Our target is Extensin from Betaproteobacteria, possibly a single domain of it: MKYFTLLQTLPEGRIYQTDLTPVVQFQDWLDDFEELLRQSPRFATVCTPMRLDKSPEQRTADRKLYLDWIRAHQPQLDAQCAAMLMVEPDPEIFAELQQQSSKLAVSLNVRYTLARTQDEALQLAAQALKQQFGA

We start from this 69-residue minibinder: SYSYLFPLWIFMLFFTLKRYPDNADKVFKLFETVDELITQIDNAKGDDKKQEEIIDEIKKTMKDFAEAN

Predicted structure:
Amino acid sequence: MKYFTLLQTLPEGRIYQTDLTPVVQFQDWLDDFEELLRQSPRFATVCTPMRLDKSPEQRTADRKLYLDWIRAHQPQLDAQCAAMLMVEPDPEIFAELQQQSSKLAVSLNVRYTLARTQDEALQLAAQALKQQFGA
Amino acid sequence: SYSYLFPLWIFMLFFTLKRYPDNADKVFKLFETVDELITQIDNAKGDDKKQEEIIDEIKKTMKDFAEAN
Repeated sequence: MKYFTLLQTLPEGRIYQTDLTPVVQFQDWLDDFEELLRQSPRFATVCTPMRLDKSPEQRTADRKLYLDWIRAHQPQLDAQCAAMLMVEPDPEIFAELQQQSSKLAVSLNVRYTLARTQDEALQLAAQALKQQFGA
Repeated sequence: SYSYLFPLWIFMLFFTLKRYPDNADKVFKLFETVDELITQIDNAKGDDKKQEEIIDEIKKTMKDFAEAN
């Protein structure tokens, strides 16, 4: 898999790193994610958010690809993936993401967890794996 | 600024499906509606008042979903 790298193996599953920034064709990332679903029965991901230098049209197309892909793979993803942790090291961008996600989290009664560093994300991913797959 | 809603949308869809596993079809309809609203935010670049109105509509839509499910 080009876009997913194994970071850690735990008794409860594996943690992979992914970076959306270099992805030109979003379908290529989705194809790798599908391969991840085939190879890894219990996992979590640690990812960098997609940057906003794409056109509005391209962002809309990518959202529709993601929506269709998630719909097609929802049972597997639900059973196998404990968390998708987003890492944002830039403090100004992190504060904005946290503010936006917190307001939406309250509305939808869902907790969205963001991390400043990869080490923090690894801790949260391990916690999610224990929660979903722990004895 | 609402420029980071696209990455948040991807992230949020995953966690929302985990929170509402028995209502996946309704979650997908919700996120189709939210996707249309995010497109409107992109089209309202430079109009802060309009963008805030659309964000309030997203929050209301999400709150109504949570209360119904």

Let's walk around the site. The binder's first helix lays hydrophobic side chains against target residues including M50, Y66, M84 and Y112. Its second helix follows a charged stretch of the target, pairing acidic side chains with R59, R63 and R71, and its third lies beside the target's L104, S107 and L108.

The structures are all computed, so every effect on binding is a prediction rather than a measurement. We compare each candidate with the parent, the best design so far.

## Candidate 1: K63→R

We begin with K63→R, and the ranking is essentially unchanged. Lysine and arginine both just graze the target's S107 from the third helix, so the substitution preserves the charge and adds no real contact. We keep the parent.

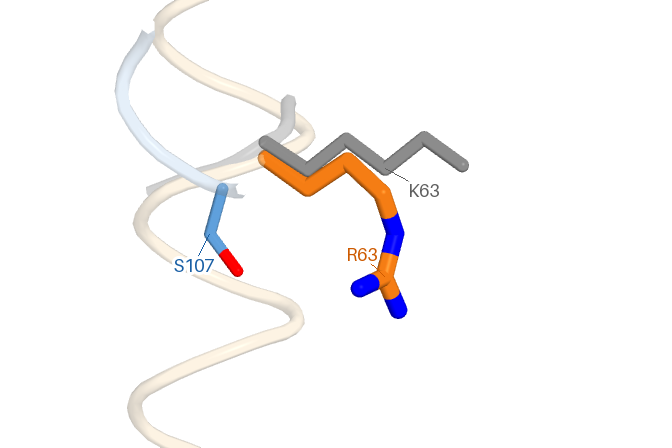
K63→R beside target S107, with the old side chain in gray, the new one in orange and the target in blue. Dashes in these pictures mark polar contacts in a single prediction; the description keeps to bonds found in a majority of the models.

## Candidate 2: M62→L/F65→M

M62→L/F65→M brings a large predicted loss. In the third helix, M62 spans the target's L104, S107 and L108, while the shorter, branched leucine misses L104. Methionine at 65 only skims L108, where phenylalanine rests firmly. Thinner coverage of these leucines may be the cost, though we cannot divide it between the substitutions.

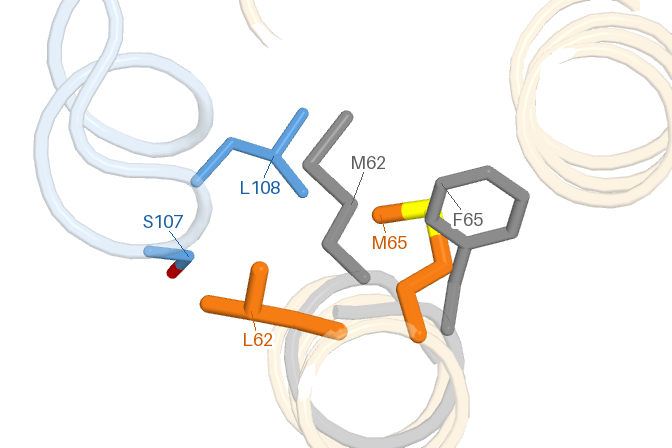
M62→L/F65→M near target S107 and L108, with the old binder laid onto the new pose.

## Candidate 3: F31→I/A66→V

With F31→I/A66→V, the modelled interaction gets much weaker. F31 reaches from the second helix to the target's L108, whereas isoleucine merely brushes L67. In the third helix, valine keeps alanine's contact with L108. Losing the ring could explain the result, but so could crowding by valine.

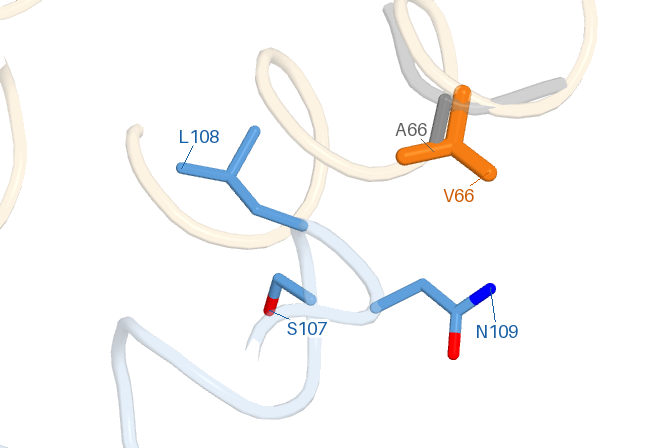
A66→V beside target S107, L108 and N109.

## Candidate 4: Y2→S

Next comes Y2→S, which ranks level with the parent. This tyrosine sits in the binder's opening loop, making only glancing contact with the target's E96 and Q100. Serine still grazes Q100, so the ring appears to contribute little.

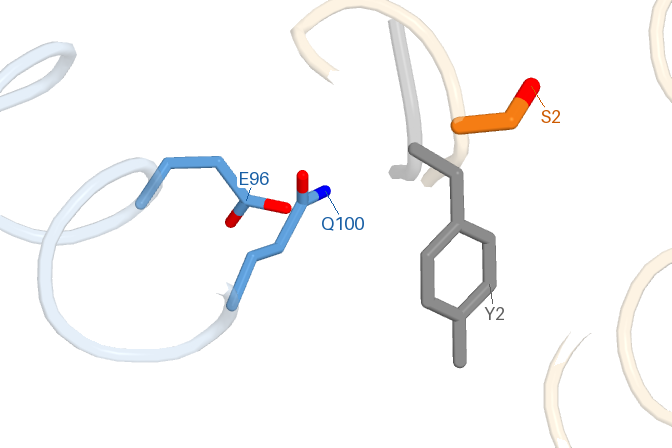
Y2→S near target E96 and Q100.

## Candidate 5: F65→Q

F65→Q, on its own, underperforms in silico. Phenylalanine lies against the target's L108, while polar glutamine finds no lasting partner. This time we can assign the loss to position 65, probably because a hydrophobic side chain no longer covers that leucine from here.

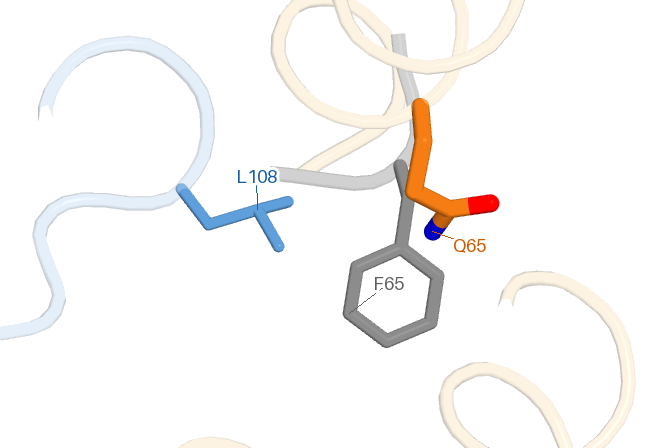
F65→Q beside target L108.

## Candidate 6: F14→Y

F14→Y gives neither a predicted gain nor a loss. On the first helix, tyrosine adds hydrogen bonds to the target backbone at C81, A82 and A83 but gives up phenylalanine's contact with L77. The binder's K18 also loses its hydrogen bond to the backbone of target D78. These changes may cancel, especially since a hydroxyl must shed water to enter an interface.

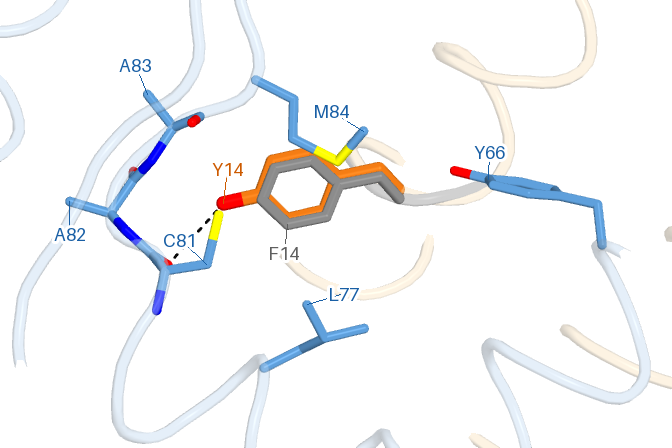
F14→Y among target L77, C81, A82, A83 and M84.

## Candidate 7: F11→W/F65→M

The pair F11→W/F65→M ranks worse. In the first helix, the larger tryptophan trades the target's M84 and L85 for S101, Y112 and a hydrogen bond to the T113 backbone. Methionine at 65 loses hold of target L108. That echoes the glutamine result, although tryptophan's own effect remains unknown.

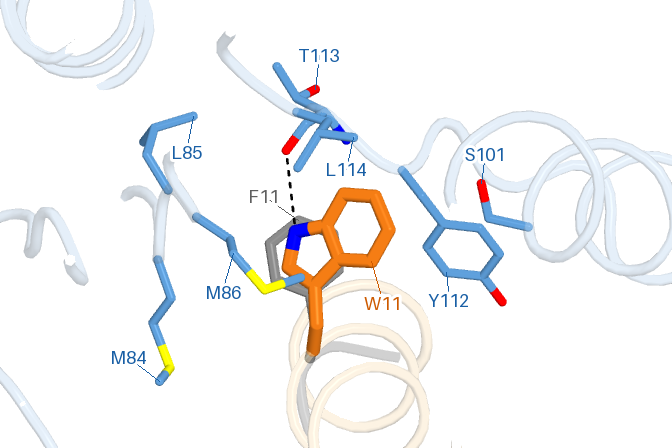
F11→W among target M84, M86, S101, Y112 and T113.

## Candidate 8: Y2→N

Back in the opening loop, Y2→N leaves the modelled interaction about as strong as before. Tyrosine's faint contacts with the target's E96 and Q100 disappear, and asparagine makes no stable replacement. Again, position 2 looks tolerant.

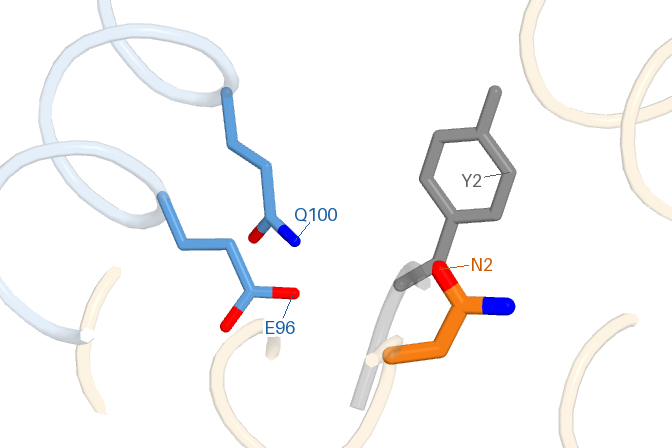
Y2→N near target E96 and Q100.

## Candidate 9: R19→L/F28→Q

R19→L/F28→Q ranks far below the parent. In the first helix, R19 hydrogen-bonds to the target's N109 backbone and leans on V110; leucine's side chain cannot make that bond and meets L108 instead. In the second, F28 covers target I70, R71 and Q74, of which glutamine retains only R71. Either loss, or both, could matter.

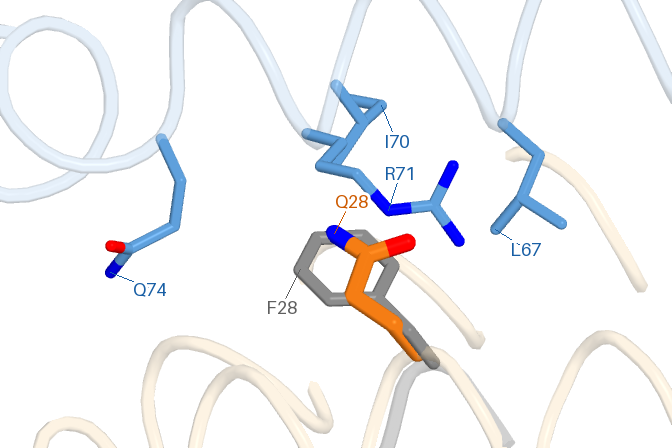
F28→Q facing target L67, I70, R71 and Q74.

## Candidate 10: P7→F/I10→P

For P7→F/I10→P, the prediction is about even. Position 7 still meets the target's M50 and L52, and position 10 keeps both its packing and its backbone hydrogen bond with Y66. You might expect moving a proline to disrupt this first helix, but its early turns seem to accommodate the pair. Our parent is still the starting design.

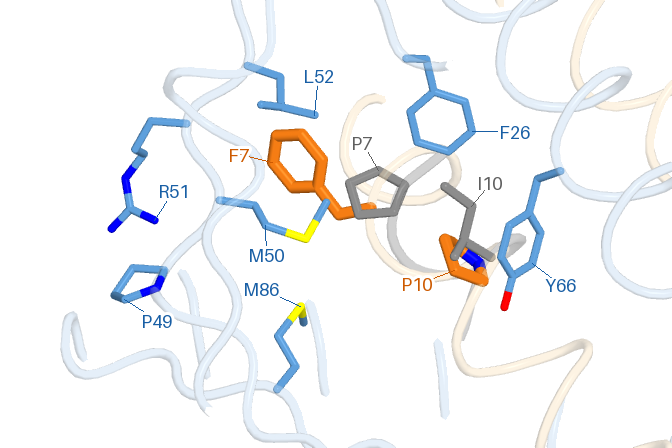
P7→F/I10→P near target M50, L52 and Y66.

## Candidate 11: K59→L

K59→L outperforms the parent in silico. Lysine, on the third helix, only skirts the target's K103, L104 and S107, whereas leucine settles against K103 and L104. It plausibly suits both the target leucine and the hydrocarbon stem of K103, while removing a positive charge near that lysine. We carry K59→L forward.

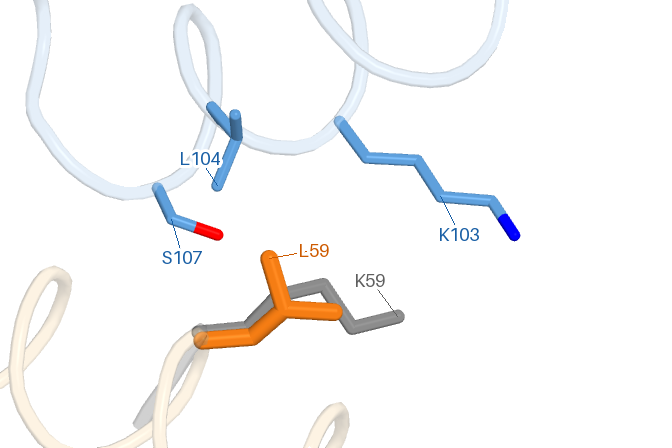
K59→L beside target K103, L104 and S107.

## Candidate 12: Y4→W/I38→W

Against this new parent, Y4→W/I38→W is a predicted loss. At the start of the first helix, tryptophan exchanges target I93 for Q100, and the binder's S1 loses its backbone hydrogen bond to Q100. On the second helix, tryptophan hardly reaches target R63, which isoleucine sits against. The extra bulk seems to fit poorly at one or both sites.

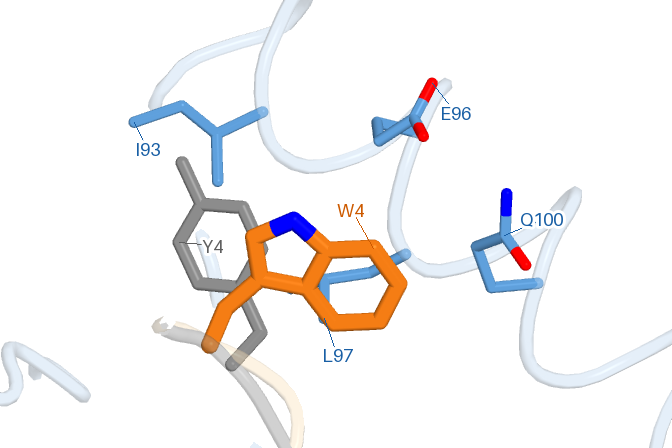
Y4→W among target I93, E96, L97 and Q100.

## Candidate 13: S1→K/F11→I

S1→K/F11→I performs much like the parent in silico. The binder's first residue loses its hydrogen bond to target Q100. Isoleucine at 11 keeps the target's M84 and M86 but misses C47 and M50, which phenylalanine reaches in this parent. New contacts from the binder's L8 and F15 may compensate. Neither substitution is kept.

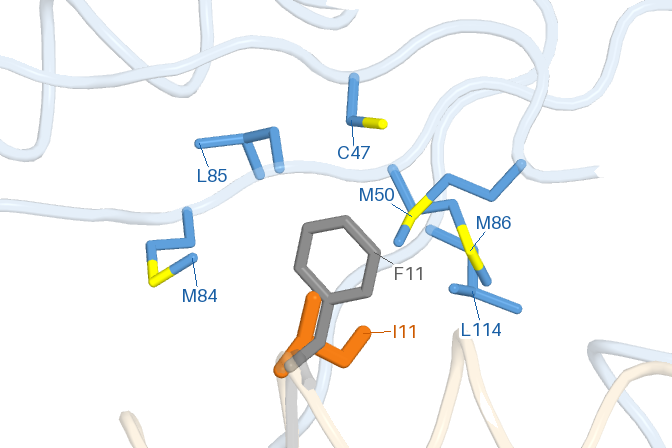
F11→I among target C47, M50, M84 and M86.

## Candidate 14: Y2→H/F28→L

Now take Y2→H/F28→L, where the ranking holds steady. Histidine grazes target Q100 as tyrosine does. Leucine at 28 keeps target R71 but drops L67, I70 and Q74, so the ring's wider reach appears dispensable. That suggests candidate 9 suffers from losing R19 or from glutamine's polarity, though neither is tested alone.

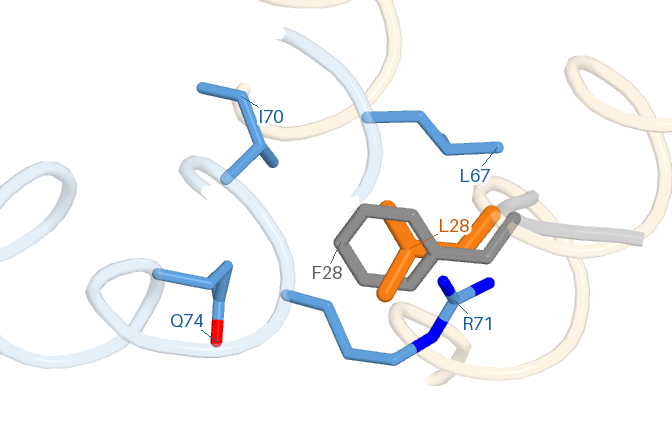
F28→L facing target L67, I70, R71 and Q74.

## Candidate 15: I10→V/L17→A

The modelled interaction weakens with I10→V/L17→A, both in the first helix. Valine preserves the contacts with target Y66, but alanine scarcely reaches Q74, leucine's partner. The binder's F14 also slips off target L77 and A82. Trimming both side chains probably loosens the fit, with each one's share unresolved.

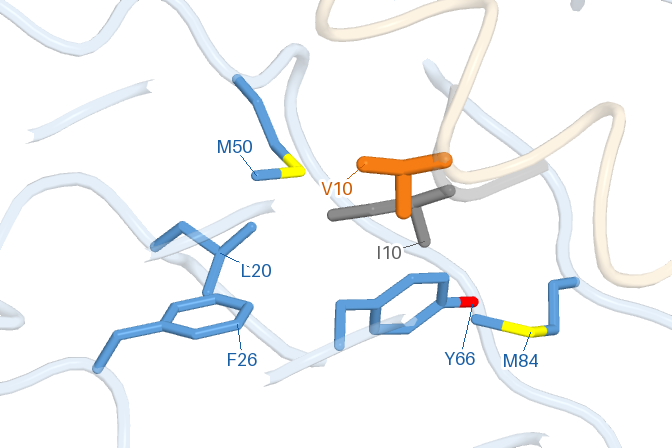
I10→V near target F26, M50, Y66 and M84.

## Candidate 16: L13→K/I55→F

L13→K/I55→F yields a predicted gain. In the first helix, lysine keeps leucine's contact with target Y66 but loses I70. In the third, isoleucine has no stable target partner, while phenylalanine reaches Q100, K103 and L104. That added packing is a plausible explanation, but without either substitution alone, the credit goes to the pair. We keep both.

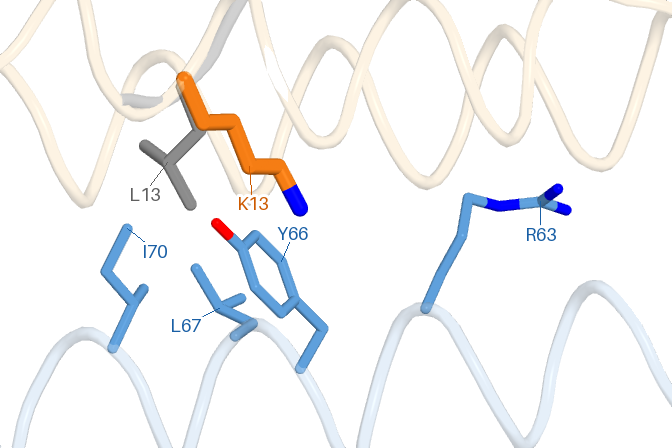
L13→K near target R63, Y66, L67 and I70.

## What this target wants

The best design carries L13→K/I55→F/K59→L and ranks far better than the start, with a confidently predicted interface: SYSYLFPLWIFMKFFTLKRYPDNADKVFKLFETVDELITQIDNAKGDDKKQEEIFDEILKTMKDFAEAN

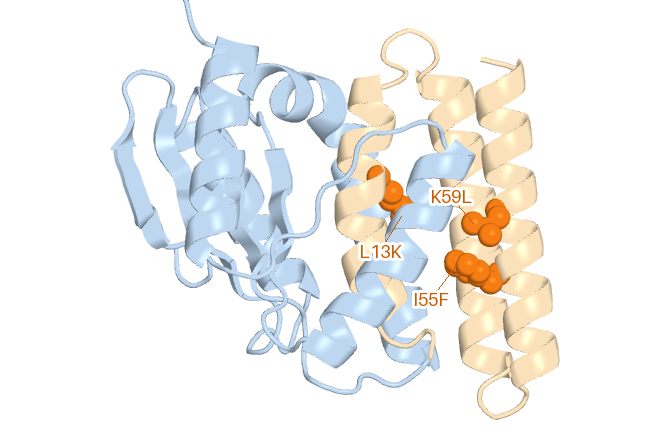
The final complex, with the target in pale blue, the binder in pale orange and the side chains that differ from the start as orange spheres.

So what do the predictions favor? Above all, they favor hydrophobic cover for the target helix running from Q100 to L108. In the binder, that means leucine at 59 and, on evidence from paired substitutions, phenylalanine at 55 and methionine at 62. Phenylalanine is also preferred to glutamine at 65, although its direct contact is absent from the final model.

The binder's first helix supplies a hydrophobic face through F6, I10, F11, M12, F14, F15 and L17, while K18 and R19 hydrogen-bond to the target backbone. On the second, acidic E32 and D42 meet target arginines. Several of these positions are never varied, so their roles rest on modelled contacts alone.

Binder position 2 is permissive, 63 accepts arginine, and 14 takes either phenylalanine or tyrosine. The predictions discourage thinning the cover over target L104 and L108, shrinking binder positions 10 and 17 together, combining R19→L with F28→Q, or placing tryptophans at both 4 and 38.